The target is a HicB family toxin-antitoxin protein from Actinomycetes: MVEEVKTYHAEVTRDGRFWLIRVREIDRSTQALRYKDVVTMANELIEIMDGVKEDEYDLHLEVHLPSSVKDHQARAEVLREEAQRKQAEAAAEHRAAVQELLALGVSQREAGEVLGMSFQRVSQLAKSS

The starting binder is an antibody Fv: VH: QVQLQESGPGLVKPSETLSLTCTVSGFSFRLYDFHWVRQAPGKGLEWLGVINHLGSTDYNTPFTSRLTISVDTSKNQFSLKLSSVTAADTAVYYCAREDLNAFDHWGQGTLVTVSS VL: EIVLTQSPDFQSVTPKEKVTITCRASQSVGNYLHWYQQKPDQSPKLLIKHASELHSGIPSRFSGSGSGTDFTLTINSLEAEDAATYYCQQSYSEPFTFGQGTKLEIK

Structure prediction before any mutation:
């Protein structure tokens, strides 16, 4: 028979030079020098303060990032989306350049030499009518 | 009740390795970070580095090539080794416990003299 | 590295009077600034943590204020036992650094 176990809720923030770990159910915080040790340090706080073993509880852990980090992530995403649109526009211009050369009577092989692209690529772009 | 105690040789020859141990008691070793700080005679305090019970360390930049801090959790001890010492390394060496950025307990300090 | 500059280097003060010691950081350290007292031949003793939080067991005549770059330790009504050297210390970034110290004598 599996009994319900207590769940602890850890909130992790960067605080100066360490990761501050606050467990809601415990009236004490702890810290980790390295992010990879956060779960270990949270478990040790719970086990020492409440006298429990690792298989007697569940740990739910959430990392909170500074708003400035979130702002940089958001700006990077906007720029990545813009870059994708610009790449699509450049591809369309490459297709148009191939099609104009062909309309002038330039062969596909010669168009590839003029535009610095393979014959196979020119052929693909020419087929997209 | 909370105690930190430095131990080790008080005299070290130039070019050799300074080796100290801090033994702690009266608290749960695994809940704190531990530091070494030194004070040359008549001078201010200089931070050397930090360790936790998992062996994670950070060192003050001038010491990164000469300093090793280590831990033995089963003995509630952490240690300092500083290689290639000179007279400039003569100082009182303190171990200290950190609780959330502040050094709330210090050892009594041990003088290490670097001399021929 | 963050340099902490204390003022004054030395001060001689009459008992029962108020003393102010300042600490200026070369860049912002937020509230990661702590104050220690060191008497001759003794290890440092924590007085104030995080700029203004009085450490357990420290007399209420000690107080701290400030944030960012400018910090103050105040002793309101000095006692003879307060003769010591006082250090500020920042923990905002490694390496941790200390001020050069302020030596306080009681007349």
């Amino acid at each position: 028979m599996v009994e319900e176990v207590k769940t602890y809720h850890a909130e992790v923030t960067r605080d100066g030079r360490f990761w501050l770990i606050r467990v809601r159910e415990i009236d004490r915080s702890t810290q980790a020098l390295r992010y990879k040790d956060v779960v270990t340090m949270a478990n040790e706080l719970i086990e020492i303060m409440d006298g429990v073993k690792e298989d007697e509880y569940d740990l739910h852990l959430e990392v909170h990032l500074p708003s400035s980090v979130k702002d940089h992530q958001a700006r990077a995403e906007v720029l990545r989306e813009e870059a994708q649109r610009k790449q699509a526009e450049a591809a369309a211009e490459h297709r148009a350049a191939v099609q104009e050369l062909l309309a002038l009577g330039v062969s596909q092989r010669e168009a590839g030499e003029v535009l610095g692209m393979s014959f196979q690529r020119v052929s693909q772009l020419a087929k997209s009518s | 009740q909370v105690q930190l105690q430095e131990s080790g040789p008080g005299l070290v020859k130039p070019s050799e390795t300074l080796s100290l141990t801090c033994t702690v008691s009266g608290f749960s070793f695994r809940l704190y970070d531990f530091h070494w700080v030194r004070q040359a005679p008549g001078k201010g305090l200089e931070w050397l580095g930090v360790i936790n019970h998992l062996g994670s360390t950070d060192y003050n930049t001038p010491f990164t090539s000469r300093l090793t801090i280590s831990v033995d959790t089963s003995k509630n001890q952490f240690s300092l080794k500083l290689s290639s010492v000179t007279a400039a390394d003569t100082a009182v060496y303190y171990c200290a416990r950190e609780d959330l950025n502040a050094f709330d307990h210090w050892g009594q300090g041990t003088l290490v003299t670097v001399s021929s | 590295e963050i340099v902490l500059t204390q003022s004054p280097d030395f001060q001689s003060v009459t008992p029962k009077e108020k003393v102010t010691i300042t600490c200026r950081a070369s860049q912002s350290v937020g509230n990661y600034l702590h104050w220690y007292q060191q008497k001759p031949d003794q290890s440092p003793k924590l007085l104030i943590k995080h700029a203004s939080e009085l450490h357990s067991g420290i007399p209420s005549r000690f107080s701290g204020s400030g944030s960012g770059t400018d910090f103050t330790l105040t002793i309101n009504s000095l006692e003879a036992e307060d003769a010591a050297t006082y250090y500020c210390q920042q923990s905002y970034s490694e390496p941790f650094t200390f001020g050069q110290g302020t030596k306080l004598e009681i007349k």

The site spans a helical patch (D37, T40, M41, E44, L45, I48, M49), strand residues (D15, F18, L20, R22, T30, Q31) and loop residues (G16, R17, R28, L33, R34).

Antibody residues are marked HC (heavy chain) or LC (light chain) and numbered sequentially along each chain; unmarked residues belong to the target. Each mutant is compared with the parent sequence, the best design so far. All structures and mutational effects are computed rather than measured.

## Mutant 1

Problem: HC S56 touches L33 and hydrogen-bonds to D37, while HC N101 rests against F18. Is HC S56H with HC N101Y predicted to improve on the parent sequence?

Solution: No, it is roughly equal, and neither mutation is kept. HC H56 touches L33 and R34 but loses the D37 bond, while HC Y101 adds hydrogen bonding to D15. Gain and loss may cancel.

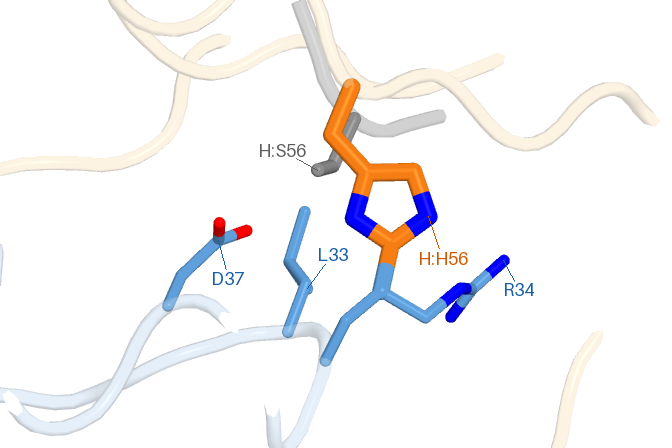
HC S56H near L33, R34 and D37, with the old side chain gray, the new one orange and target residues blue. The close-ups each come from a single predicted structure, whose polar contacts are dashed; the text follows the consensus of the predictions, so the two can differ.

## Mutant 2

Problem: HC H53 lies against M41 and hydrogen-bonds to E44. Should HC H53R be avoided?

Solution: Yes, predicted binding drops sharply. No reliable pose emerges. Although arginine could pair with E44, it may be too long for the space histidine fills.

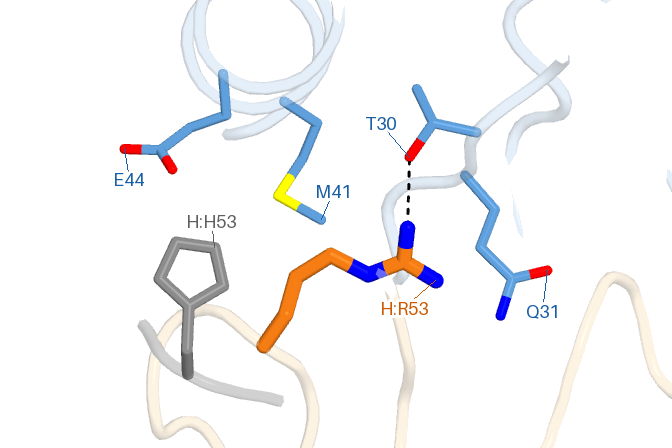
HC H53R with T30, Q31, M41 and E44.

## Mutant 3

Problem: HC V50 touches L33, and HC L54 meets D37 and T40. How do HC V50M and HC L54H together affect the favourability of binding?

Solution: It is predicted to go down, so both are discarded. The modelled pose is too uncertain to explain why, and either mutation could be responsible.

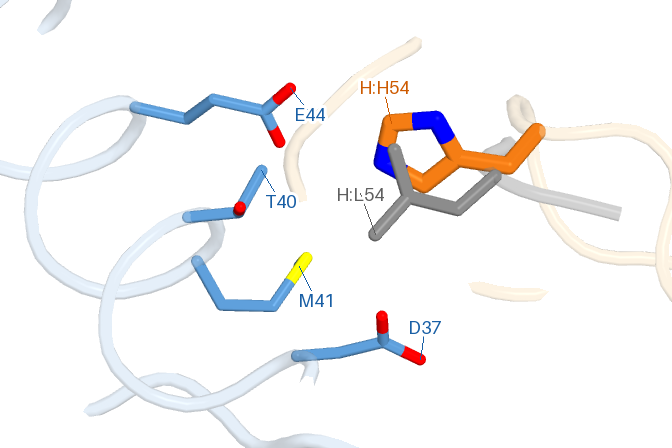
HC L54H beside D37, T40, M41 and E44.

## Mutant 4

Problem: HC F103 has no stable target contact, while LC Y32 touches and hydrogen-bonds to D15 and G16. Is HC F103L with LC Y32R a predicted improvement?

Solution: Yes, and both enter the parent sequence. LC R32 forms a salt bridge with D15, although HC Y32 loses its hydrogen bond to R28 and HC V50 leaves L33. The charge pairing may help, but HC L103, still without a stable contact, could act indirectly.

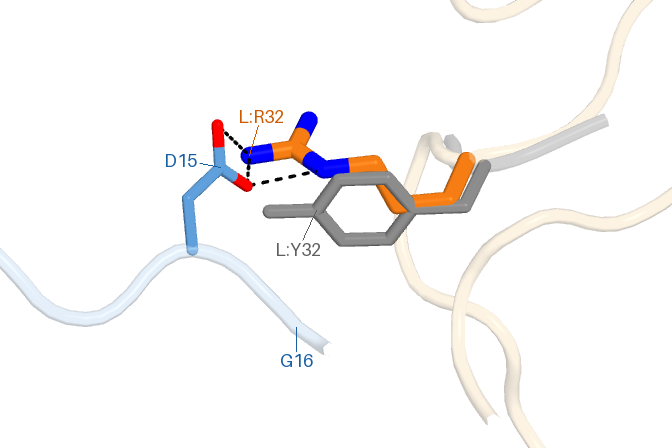
LC Y32R beside D15 and G16.

## Mutant 5

Problem: LC R32 now pairs with D15. Should LC R32K be avoided?

Solution: Not necessarily; it is predicted to be neutral, and arginine stays. Lysine keeps the salt bridge and touches G16, suggesting that either positive side chain serves.

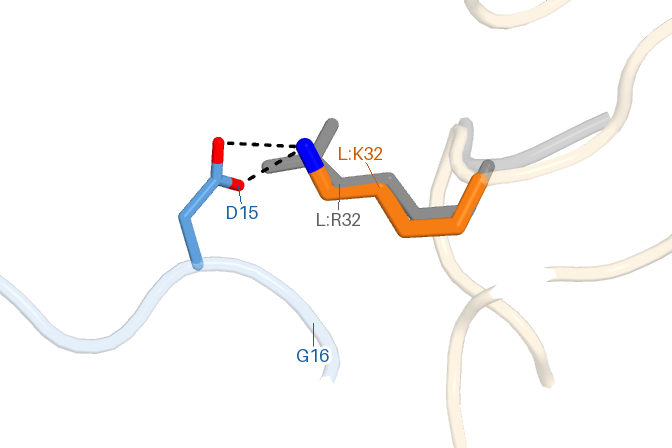
LC R32K beside D15 and G16.

## Mutant 6

Problem: HC L31 nestles against R28, L45 and I48, with a backbone hydrogen bond to R28. How does HC L31N affect binding?

Solution: Predicted affinity falls steeply, and leucine stays. There is no dependable pose, but a polar amide probably suits the hydrophobic surface of L45 and I48 poorly.

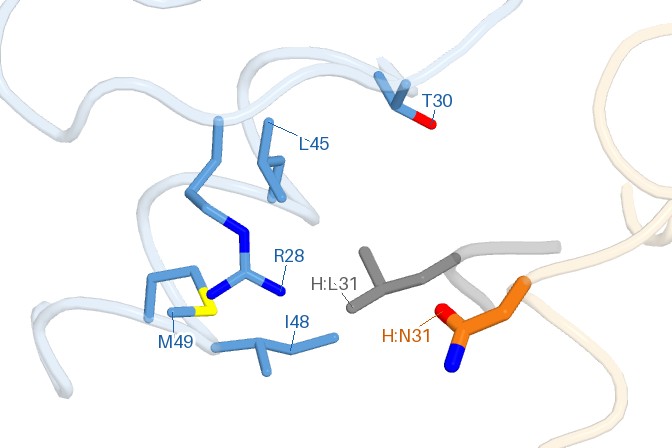
HC L31N among R28, L45, I48 and M49.

## Mutant 7

Problem: LC E94 rests against R17. Is LC E94D expected to improve on the parent sequence?

Solution: No, it is about level and is not adopted. The shorter acid forms a salt bridge with R17, but the cost of pulling charged groups from water may offset their attraction.

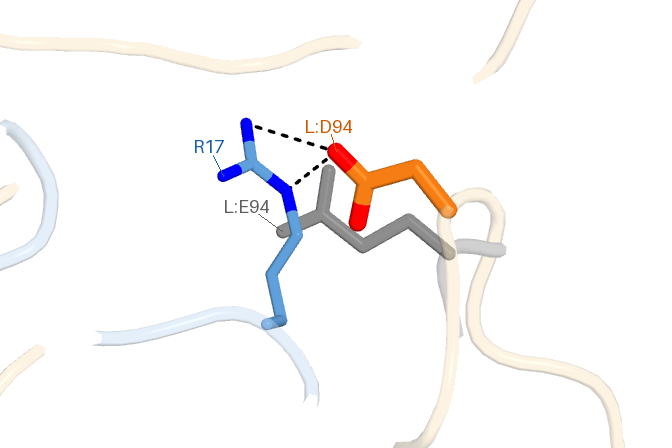
LC E94D next to R17.

## Mutant 8

Problem: HC S28 only grazes I48, and HC V50 hardly reaches R17. Should HC S28I with HC V50W be avoided?

Solution: Yes, predicted binding drops. HC I28 meets I48 and HC W50 reaches F18 and L33, but packing is lost between HC L31 and R28, HC D33 and Q31, and HC N52 and L33. The added bulk may displace these neighbours.

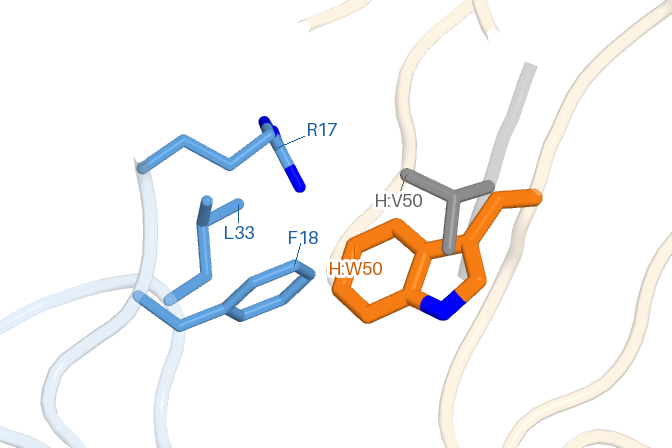
HC V50W with R17, F18 and L33.

## Mutant 9

Problem: LC F96 lies against R17. How does LC F96L affect the favourability of binding?

Solution: It goes up in the prediction, and the mutation is kept. Leucine still touches R17, and HC V50 regains L33. A smaller side chain may let the surfaces settle together.

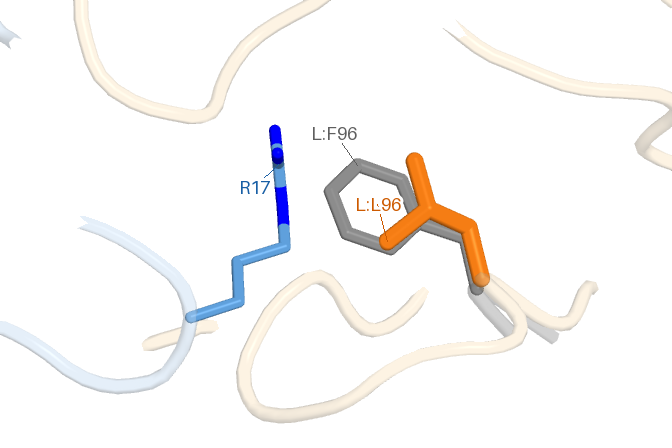
LC F96L next to R17.

## Mutant 10

Problem: HC R30 forms a salt bridge with E44, while HC S56 touches L33 and hydrogen-bonds to D37. Is HC R30S with HC S56D a predicted improvement?

Solution: No, it is a step backward. HC S30 loses the salt bridge, and HC D56 gains one with K36 but sits near the negative D37. Lost attraction, new repulsion or both could be responsible.

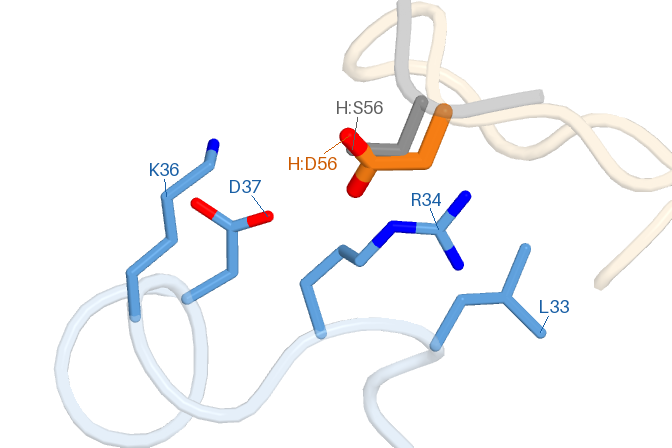
HC S56D among L33, R34, K36 and D37.

## Mutant 11

Problem: HC Y32 leans on R28, and HC N52 on L33. Should HC Y32N with HC N52K be avoided?

Solution: Yes, predicted binding is far weaker, with no trustworthy pose. Removing an aromatic ring from R28 or placing a charge beside L33 might each be costly.

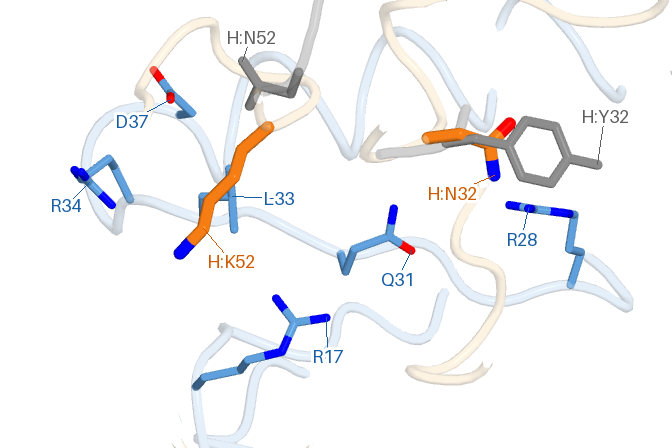
HC Y32N and HC N52K laid onto the parent's pose, near R28, Q31, L33 and D37.

## Mutant 12

Problem: HC S28 touches I48, and HC L31 contacts R28, L45 and I48. How do HC S28H and HC L31F affect binding?

Solution: Predicted affinity is essentially unchanged, so neither is kept. HC H28 still meets I48 and HC F31 extends to M49, but some packing elsewhere disappears. This patch seems to tolerate a larger hydrophobic residue.

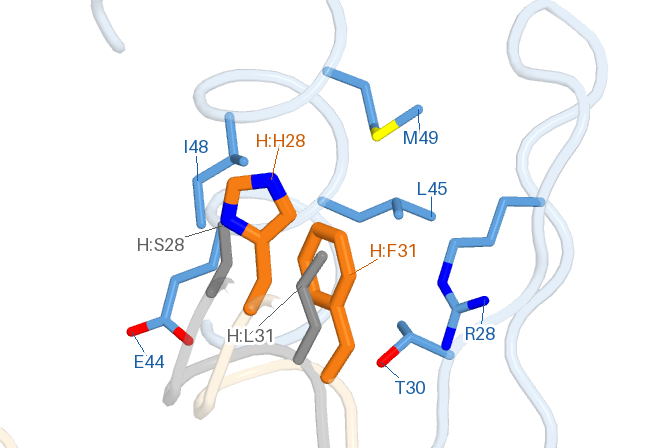
HC S28H and HC L31F near R28, L45, I48 and M49.

## Mutant 13

Problem: LC S52 makes no lasting target contact. Is LC S52T predicted to be an improvement?

Solution: No, it is roughly equal, and serine stays. Threonine also makes no lasting contact, which probably explains the result.

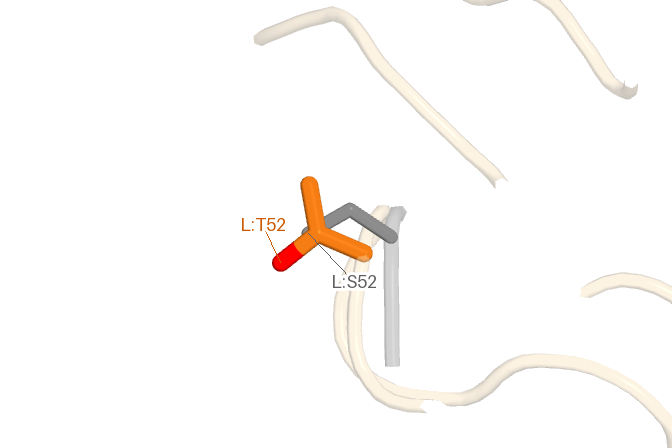
LC S52T, with no target residue close enough to show.

## Mutant 14

Problem: HC N52 touches L33, and LC R32 pairs with D15. Should HC N52T with LC R32L be avoided?

Solution: Not necessarily; the pair is computed to be neutral, though it is not kept. HC T52 still meets L33, and LC L32 touches D15 without a salt bridge. That bridge therefore looks dispensable, at least in this combination.

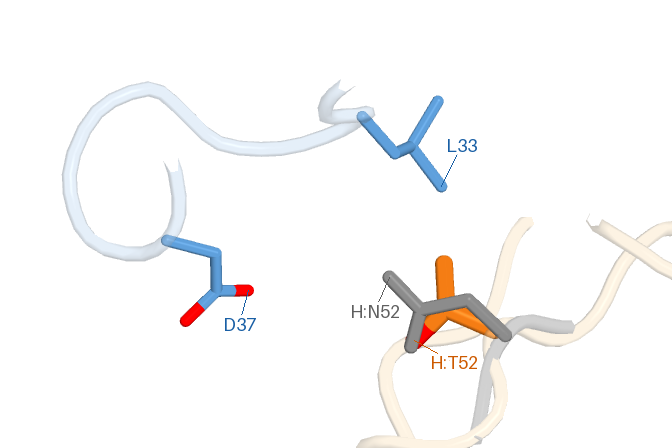
HC N52T near L33 and D37.

## Mutant 15

Problem: LC E94 still touches R17, but the parent sequence now carries LC L96. How does LC E94D affect binding here?

Solution: Predicted binding is again about the same, and glutamate stays. The R17 salt bridge forms and HC N52 gains a hydrogen bond to D37, so extra polar contacts need not bring a net gain.

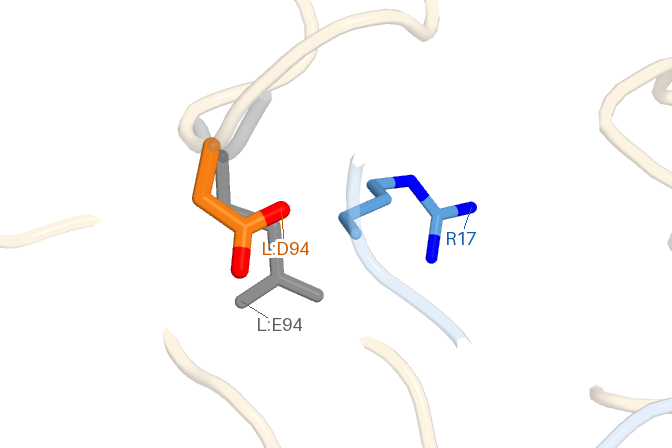
LC E94D beside R17.

## Mutant 16

Problem: HC D33 contacts Q31 and L33, and HC E98 forms a salt bridge with R17. Is HC D33P with HC E98V a predicted improvement?

Solution: No, it is a setback. Both new residues reach F18, but that salt bridge disappears, and HC L31 and HC Y32 lose hold of R28. These losses may outweigh the gains, which include a bridge from HC D58 to R17.

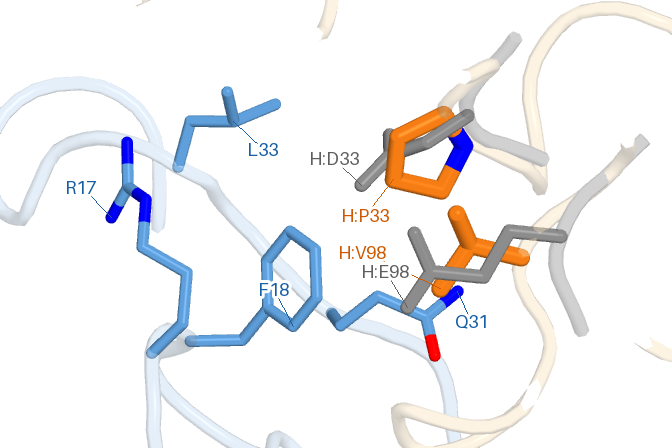
HC D33P and HC E98V with R17, F18, Q31 and L33.

## Mutant 17

Problem: HC S28 touches I48, while HC L100 lies along S29, T30 and Q31. Should HC S28P with HC L100Y be avoided?

Solution: No, the pair boosts predicted binding and is kept. HC P28 stays on I48, while HC Y100 now lies against F18 and L20 and hydrogen-bonds to D15. Tyrosine may suit this mixed surface and proline may stiffen its loop, but their contributions cannot be separated.

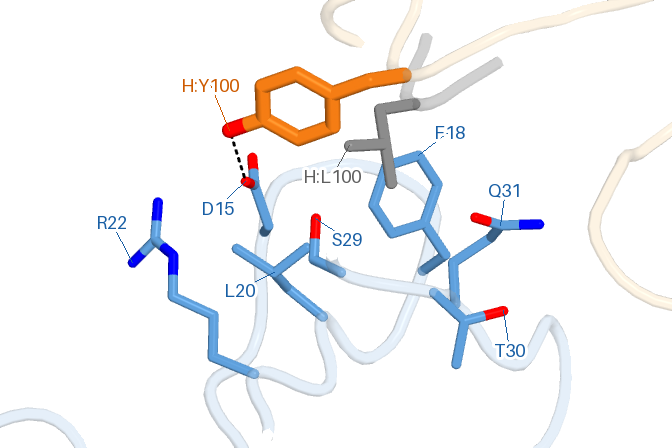
HC L100Y with D15, F18, L20, S29, T30 and Q31.

## What the predictions favour

The best design carries HC S28P, HC L100Y, HC F103L, LC Y32R and LC F96L, and is predicted to bind far better than the start: VH: QVQLQESGPGLVKPSETLSLTCTVSGFPFRLYDFHWVRQAPGKGLEWLGVINHLGSTDYNTPFTSRLTISVDTSKNQFSLKLSSVTAADTAVYYCAREDYNALDHWGQGTLVTVSS VL: EIVLTQSPDFQSVTPKEKVTITCRASQSVGNRLHWYQQKPDQSPKLLIKHASELHSGIPSRFSGSGSGTDFTLTINSLEAEDAATYYCQQSYSEPLTFGQGTKLEIK

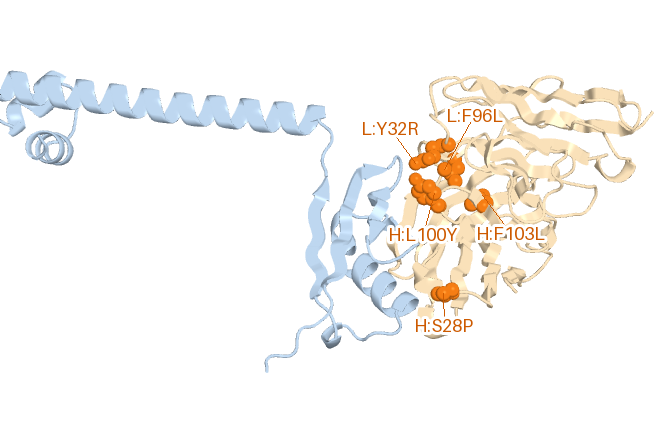
The final complex, with the target pale blue, the binder pale orange and mutated side chains as orange spheres.

Against the helical patch, the predictions favour a hydrophobic residue at HC 31, either leucine or phenylalanine, and histidine at HC 53. HC R30 pairs with E44, HC P28 meets I48, and HC L54 and HC S56 cover D37. Facing the target's loops, the acids HC E98, HC D99 and HC D58 pair with R17, R28 and R34 respectively.

Around the strands and R17, the predictions prefer leucine to phenylalanine at LC 96, the only gain isolated to one mutation. They also favour HC Y100 together with HC P28, and LC R32 together with HC L103, although LC 32 appears not to need a charge.

They argue most clearly against asparagine at HC 31 and arginine at HC 53, and strongly against combining HC Y32N with HC N52K. Other paired mutations suggest caution about enlarging HC V50, placing an acid beside D37, or removing the salt bridges of HC R30 and HC E98.